Target, an SCP2 domain-containing protein: MSAFTDTDEVYEYIGKIFEVAVAEPAFIEATKDTGLIVLLKQTNPDATILVDFPGQRVLFGEAAAGERSSVLLRMSSDNSNRFWQGRLNFTLAMAQGKVKLEGKRTLALKLLPLTAPLFDTYKKILQAADRDDLIVG

Starting design, an 86-residue minibinder: NRPPFQTADEMEDGLRLLRRYLRRFQRENPGASRRIKRHVRRLIRRINRSIAAVRRQRGAPDLTDLRRGVQRNLEGFLRLFLLAEQ

Here is the predicted structure of the unmutated complex.
């Protein structure tokens, strides 16, 4: 069973941490001249999220699917939740086939170290929403 | 759902997973560039050394050096994708 009840919950929490990320100075500096736009396709529940780093915006669903992107990232919604809590090793997940990254992968992979400072922020988002049930371990 | 690589077993399992992937990569990509082939060979050798170190030291009270070695192998694995894009 998925930890998220439906797609709207994925957008509420996973979308929220990406909204934080696109506004973070370290992410802005790392992405401002890159054209990096990540299309995230998650499953179980299904969710489509577009993360436009140069534009500092996050789109969901059909709006996200209709935009151009430079990188496609595929993973389960449960693994996305684990990732943002620091409980998923991205490299091992790629080796296991749990995470698939296509397109201009180098740009996306260079952002990976910048995500760790946001793990606590993500957990606080869940706590503030009274969703301790989504917190891993 | 705890962080990976907390125990010697987890370290060895993760290293063997990376090695399995890399050995399959070699079989499936005989046309890879010389630079990529060299990187994969060097990485497999480093992984083998890390596995041996984990096996020798699995009862040690402090696993910090072993975890650092695992992290270097993870970084080397990611570098494969960077080289392949160039």
């Amino acid at each position: 069973m998925s930890a998220f009840t439906d797609t709207d919950e994925v957008y509420e929490y996973i979308g929220k941490i990406f909204e934080v990320a696109v506004a973070e100075p370290a992410f802005i500096e790392a992405t401002k001249d890159t054209g990096l736009i990540v299309l995230l396709k998650q499953t179980n529940p299904d969710a489509t999220i577009l993360v436009d780093f140069p534009g500092q915006r996050v789109l969901f669903g059909e709006a996200a699917a209709g935009e151009r992107s430079s990188v496609l990232l595929r993973m389960s919604s449960d693994n996305s939740n684990r990732f943002w809590q620091g409980r998923l090793n991205f490299t091992l997940a790629m080796a296991q086939g749990k995470v698939k990254l296509e397109g201009k992968r180098t740009l996306a992979l260079k952002l990976l170290p910048l995500t760790a400072p946001l793990f606590d922020t993500y957990k606080k988002i869940l706590q503030a929403a009274d969703r301790d049930d989504l917190i891993v371990g | 759902n705890r962080p990976p690589f907390q125990t010697a077993d987890e370290m060895e399992d993760g290293l063997r997973l990376l090695r399995r992937y890399l050995r399959r990569f070699q079989r499936e990509n005989p046309g890879a560039s010389r630079r990529i082939k060299r990187h994969v060979r060097r990485l497999i050798r480093r992984i083998n050394r890390s596995i041996a170190a984990v096996r020798r030291q699995r009862g040690a009270p402090d696993l910090t050096d072993l975890r650092r070695g695992v992290q270097r192998n993870l970084e080397g694995f990611l570098r494969l994708f960077l080289l392949a894009e160039q």

The site has two main parts. One is a largely nonpolar helical patch made of target Thr91, Leu92, Met94, Ala95 and Gln96, covered by the binder's first and third helices and its N-terminal loop. The other is a polar, positively charged corner at target Lys104, Arg105 and Thr106, where a loop enters a helix and meets the end of the binder's third helix. All structures and binding outcomes here are computed predictions, not measurements.

Each step is compared with the reference, meaning the best design so far, which is initially the starting design.

Step 1 makes R2Q in the binder's N-terminal loop, where Arg2 only grazes target Arg87. What R2Q does to predicted binding is leave it about as is, and the reference stays. Gln2 brushes target Gly86 and Arg87. Neither side chain engages the target closely, which probably explains why the charge matters so little.

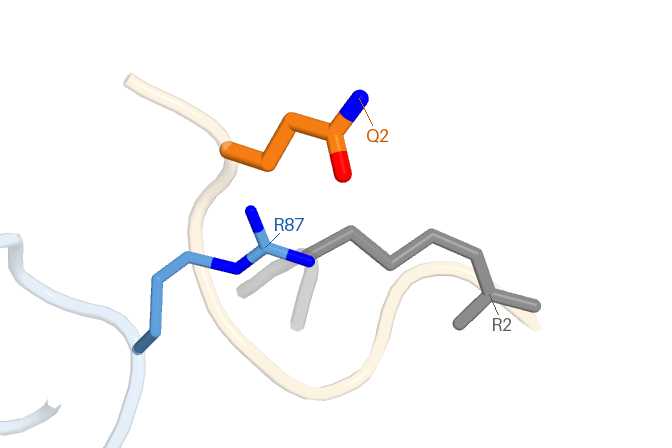
R2Q beside target Arg87, with the old binder laid onto the new pose, the old side chain gray, the new one orange and the target blue. These views use one predicted model apiece and draw its polar contacts as dashes; only those that persist from model to model count as bonds in the text.

Step 2 makes L82E in the third helix, where Leu82 rests against target Thr106. If you make L82E in this binder, predicted binding goes up, and the variant becomes the reference. Glu82 still meets Thr106, while binder Phe81 gains contact with target Arg105 and Leu109, and binder Glu85 settles against Arg105. A long acidic side chain plausibly suits this basic corner better than leucine and lets the helix sit closer.

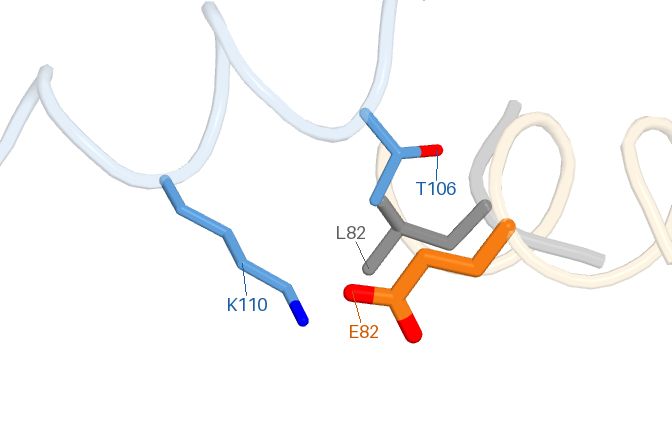
L82E with target Thr106 and Lys110.

Step 3 combines R2K, F5Y and F77R. Binder Arg2 skims target Gly86 and Arg87, Phe5 lies against target Leu92, and Phe77, in the third helix, covers target Thr91 and Ala95. Taken together, these edits appear to disfavor predicted binding strongly and are dropped. The variant cannot be placed reliably on the target. Putting charged arginine over a nonpolar patch is a likely cause, though the edits are not separated.

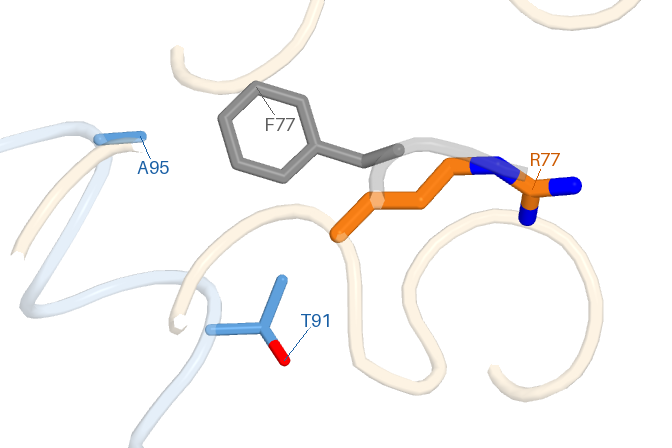
F77R with target Thr91 and Ala95, the variant laid onto the earlier pose.

Step 4 makes F5P, replacing the loop's aromatic ring against target Leu92. What F5P does to modelled binding is weaken it greatly, so Phe5 stays. Pro5 has no consistent target contact in this variant. Proline restricts the backbone and may fit poorly directly after binder Pro3 and Pro4, but the contacts alone do not explain so large a loss.

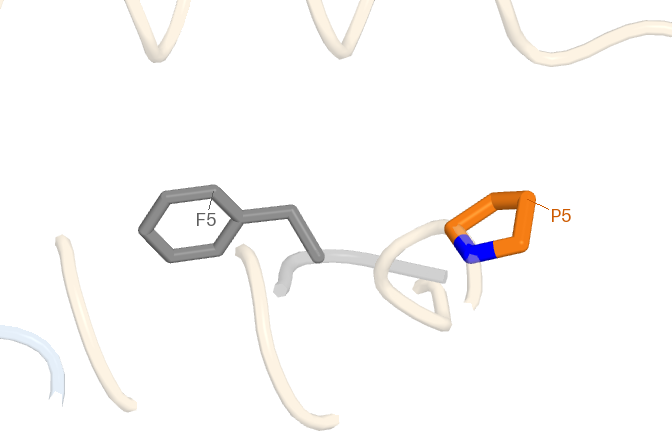
F5P, the old binder laid onto the new pose, with no target residue near enough to draw.

Step 5 pairs R2Y with F5Q, changing the binder's light touch on target Gly86 and Arg87 and its ring against target Leu92. If you make both edits, predicted binding goes up, and both enter the reference. Tyr2 leans on target Asn89, while Gln5 finds no lasting partner. The tyrosine may give the loop another foothold that offsets leaving Leu92, although neither edit can be credited alone.

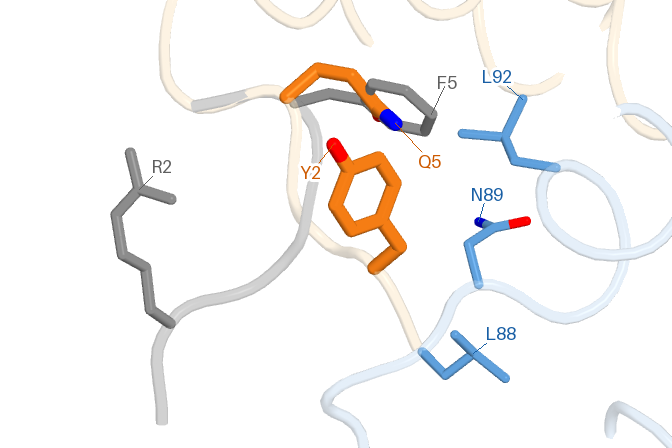
R2Y and F5Q with target Leu88, Asn89 and Leu92, the old binder laid onto the new pose.

Step 6 combines N1V, L74F and E85K. Binder Asn1 grazes target Phe119, and Leu74 sits against target Thr91 and Leu92. Binder Glu85 forms a salt bridge with target Arg105 and hydrogen bonds to the Thr106 side chain and the backbone of both residues. As a set, the edits appear to disfavor computed binding heavily, and none is kept. No dependable pose emerges. Reversing the charge beside Arg105 is a plausible cause, and the bulkier Phe74 could also crowd the interface.

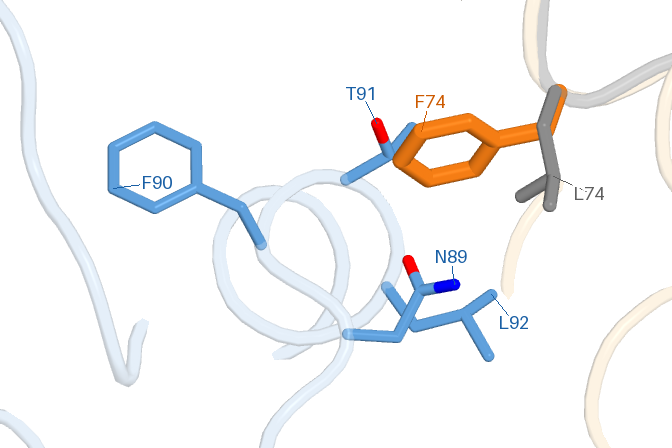
L74F with target Asn89, Phe90, Thr91 and Leu92, the variant laid onto the earlier pose.

Step 7 pairs Y2Q with F77T. Binder Tyr2 contacts target Asn89, and Phe77 spans target Thr91 and Ala95. What the pair does to predicted binding is weaken it sharply, leaving the reference unchanged. The binder's position becomes uncertain, so no new contacts can be read. Threonine is probably too short to cover the surface under the ring, but its effect cannot be separated from the loop edit.

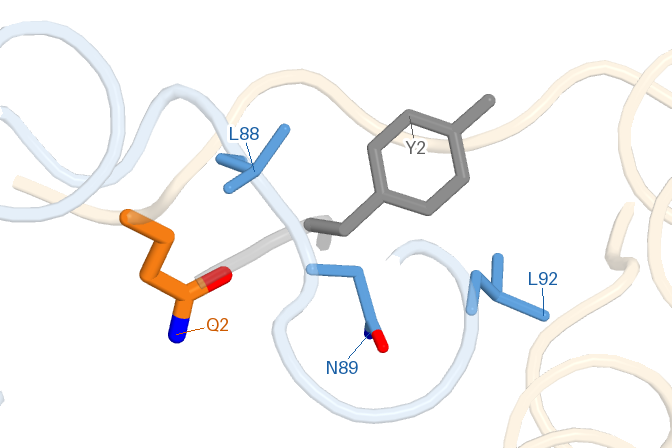
Y2Q with target Leu88, Asn89 and Leu92, the variant laid onto the earlier pose.

Step 8 makes E82S, where binder Glu82 lies against target Thr106. If you make E82S, expected binding goes far down, so Glu82 stays. The complex has no trustworthy arrangement. Serine lacks both the reach that leucine offers and the charge that glutamate adds, which may be why it serves this position so poorly.

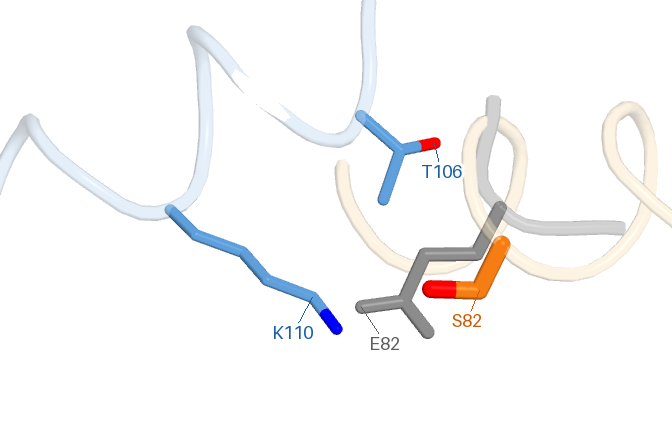
E82S with target Thr106 and Lys110, the variant laid onto the earlier pose.

Step 9 makes F81T in the third helix, where Phe81 nestles among target Met94, Arg105 and Leu109. Taken on its own, F81T appears to disfavor predicted binding strongly and is set aside. Again the binder cannot be placed with confidence. A small polar side chain presumably cannot fill the space between methionine, leucine and the aliphatic stem of arginine.

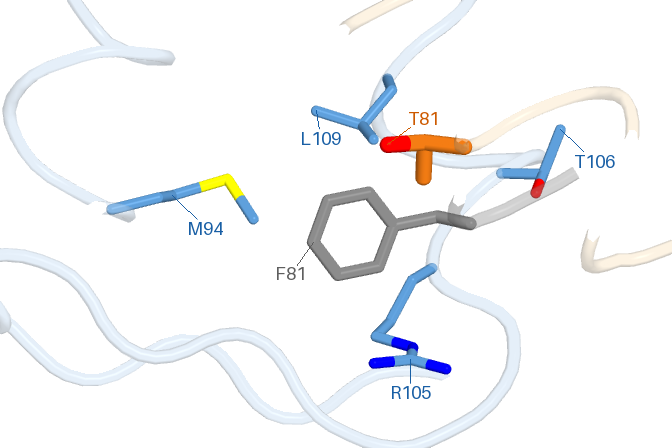
F81T with target Met94, Arg105, Thr106 and Leu109.

Step 10 pairs L17A with L74Q. Leu17, in the binder's first helix, touches target Gln96, and Leu74, in the third, touches target Thr91 and Leu92. What these edits do to modelled binding is strengthen it, and both are carried forward. Gln74 keeps the leucine's contacts and adds a hydrogen bond to target Asn89, which binder Tyr2 now leaves. Ala17 only brushes target Ala95 and Gln96. Glutamine seems suited to the border of the patch, with a stem for packing and an amide for bonding, though the smaller Ala17 may contribute too.

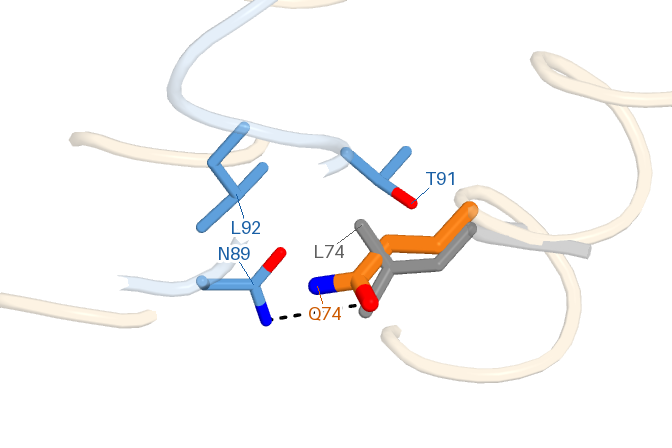
L74Q with target Asn89, Thr91 and Leu92.

Step 11 combines Y2Q, P3Q and Q5P in the binder's loop. Tyr2 now rests on target Phe119, Pro3 skims target Gly86, and Gln5 has no stable contact. If you make all three edits, predicted binding goes up, giving a new reference. Gln2 lies against target Asn89, Gln3 makes a backbone hydrogen bond to it, and Pro5 meets target Leu92. Binder Ala17 and Leu18 also close onto target Ala95. The contrast with step 4 suggests that Pro5 depends on its surroundings. Removing Pro3 may free the loop and supply a backbone NH, but no edit is isolated here.

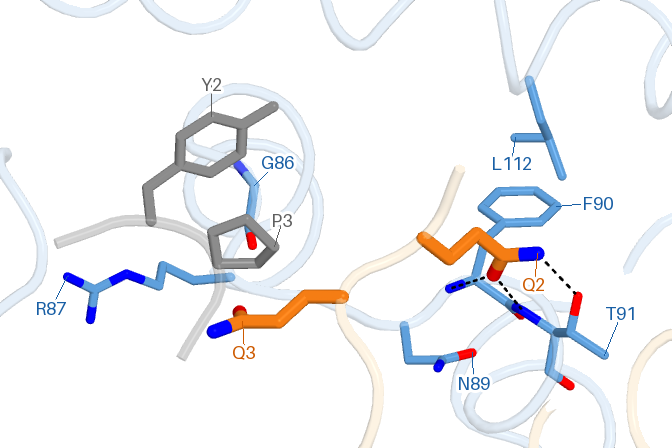
Y2Q and P3Q with target residues including Gly86, Arg87 and Asn89, the old binder laid onto the new pose.

Step 12 pairs L78M with F81Y in the third helix. Leu78 touches target Thr91 and Leu109, and Phe81 touches target Met94, Arg105 and Leu109. Taken together, the edits appear to disfavor computed binding greatly and are not kept. Both new residues retain those partners, but binder Pro5 and Gln74 lose target Leu92, and Ala17 loses target Ala95. The longer methionine or the added hydroxyl may tilt the binder, so that conservative edits loosen distant contacts.

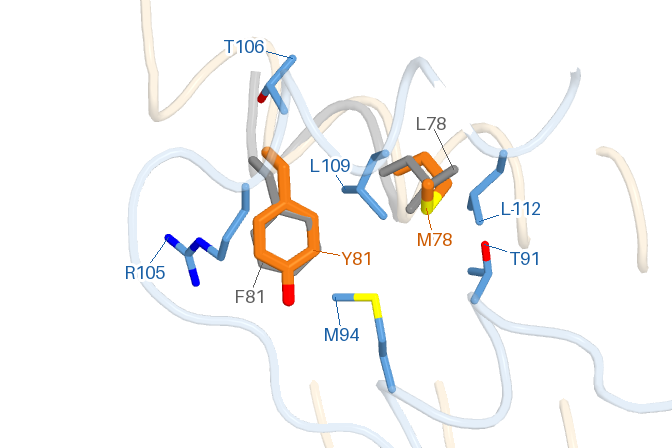
L78M and F81Y with target residues including Thr91, Met94, Arg105 and Leu109.

Step 13 pairs Y21V with F77R. Tyr21, in the binder's first helix, covers target Ala95, and Phe77 covers both Ala95 and target Thr91. What this pair does to predicted binding is weaken it severely, so both rings stay. No reliable pose is found. Every variant that replaces Phe77 fares badly, which suggests that the patch needs a broad nonpolar partner, although each also carries other edits.

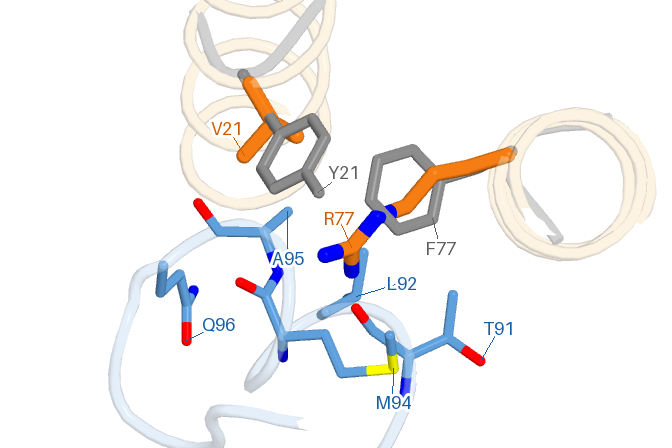
Y21V and F77R with target residues including Thr91, Ala95 and Gln96, the variant laid onto the earlier pose.

Step 14 makes E85S. Binder Glu85 lies along target Lys104, Arg105 and Thr106, with its salt bridge to Arg105 and its hydrogen bonds to the backbone and the Thr106 side chain. If you make E85S, modelled binding goes down steeply, and the reference holds. Ser85 keeps only a faint touch on Thr106. Short and uncharged, it probably can neither reach the backbone NH groups nor pair with the arginine.

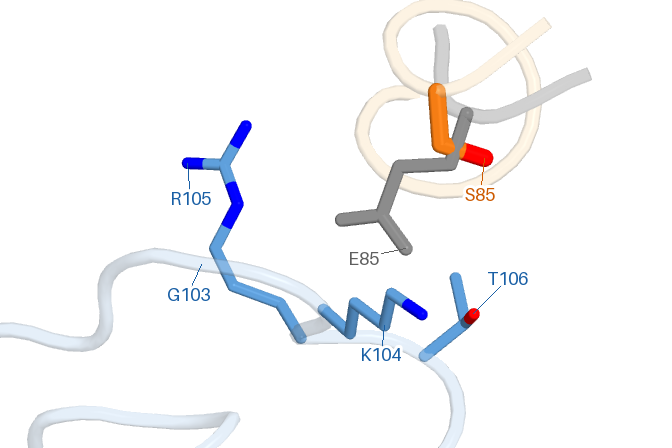
E85S with target Gly103, Lys104, Arg105 and Thr106.

Step 15 makes E85D, shortening the same side chain against target Lys104, Arg105 and Thr106 by one carbon. Taken on its own, E85D appears to disfavor predicted binding, though less than serine does, and is dropped. Asp85 keeps the salt bridge and backbone hydrogen bonds but loses Lys104 and the bond to the Thr106 side chain. Binder Pro5 leaves target Leu92, and Ala17 and Leu18 leave target Ala95. The binder may have to shift to bring the shorter acid within reach.

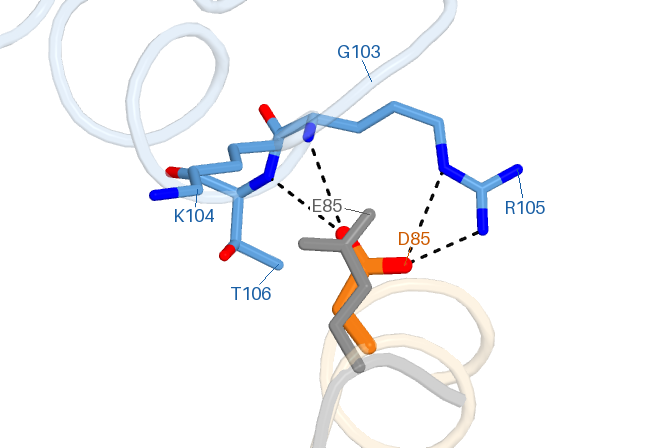
E85D with target Gly103, Lys104, Arg105 and Thr106.

Step 16 makes F81E, placing an acid where the binder's ring meets target Met94, Arg105 and Leu109. What F81E does to expected binding is weaken it greatly, so Phe81 remains. Glu81 forms a salt bridge with Arg105, but binder Glu85 loses its own, and the ring's packing is gone, although binder Phe77 picks up Met94. The edit seems to give up nonpolar burial merely to move an existing charge pair.

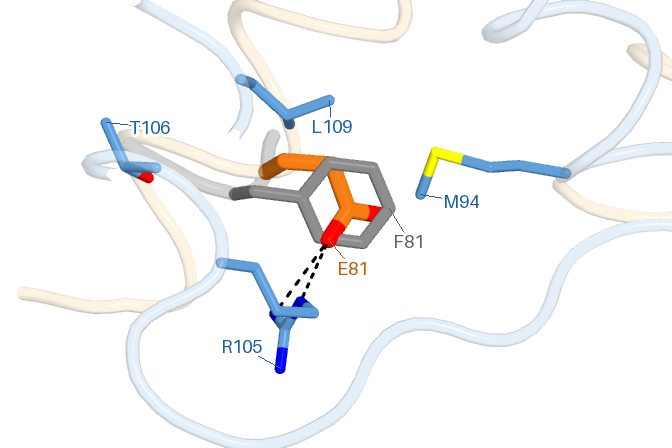
F81E with target Met94, Arg105, Thr106 and Leu109.

Step 17 pairs Q3P with E85D. Binder Gln3 has its backbone hydrogen bond to target Asn89, and Glu85 engages target Lys104, Arg105 and Thr106. If you make both edits, predicted binding goes down, and neither is kept. Pro3, which has no backbone NH, loses that bond and just grazes target Gly86. Asp85 holds the salt bridge and hydrogen bonds, this time including the Thr106 side chain. However, binder Pro5, Ala17 and Glu82 lose target Leu92, Ala95 and Thr106, respectively. As in step 15, aspartate may satisfy its local partners at the expense of the wider fit, and the proline's share is unclear.

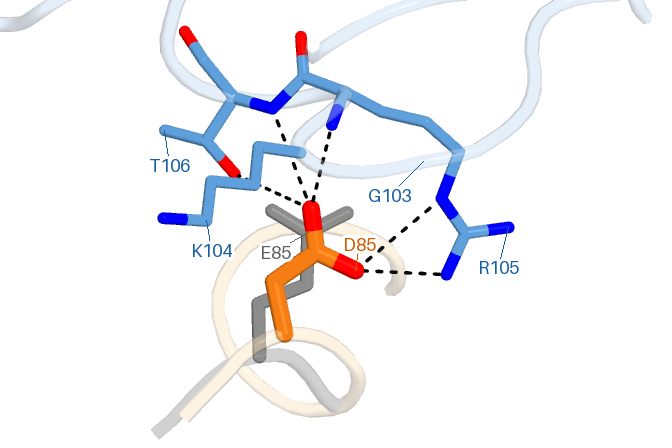
E85D in the paired variant, with target Gly103, Lys104, Arg105 and Thr106.

The best design overall is the reference from step 11, which differs from the start by R2Q, P3Q, F5P, L17A, L74Q and L82E. It is predicted to bind far better than the starting design, with a confidently modelled interface.

Final design: NQQPPQTADEMEDGLRALRRYLRRFQRENPGASRRIKRHVRRLIRRINRSIAAVRRQRGAPDLTDLRRGVQRNQEGFLRLFELAEQ

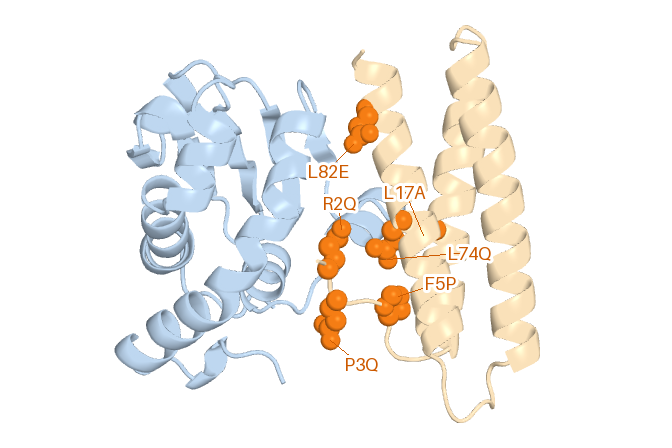
The whole final complex, with the target pale blue, the binder pale orange and the side chains that differ from the start as orange spheres.

The predictions favor a binder whose third helix carries the interface. The clearest preferences, each supported by single edits, are phenylalanine at binder position 81 against target Met94, Arg105 and Leu109, glutamate at 82 beside target Thr106, and glutamate at 85 reaching Arg105 and the backbone at the start of that target helix. Combined edits give less direct support for binder Phe77, Leu78 and Tyr21 over the patch around target Thr91 and Ala95, and for Gln74 bonding to target Asn89 alongside a small Ala17. Binder Leu18 also covers that patch but is never varied. The N-terminal loop is best treated as a unit, with Gln2 and Gln3 at target Asn89 and Pro5 at target Leu92.

The predictions argue against shortening the glutamates or removing their charge, and against small or charged replacements for the binder's central rings. Even conservative edits at positions 78 and 81 warrant caution. A new salt bridge or an intact local contact is not enough when packing elsewhere on the interface is lost.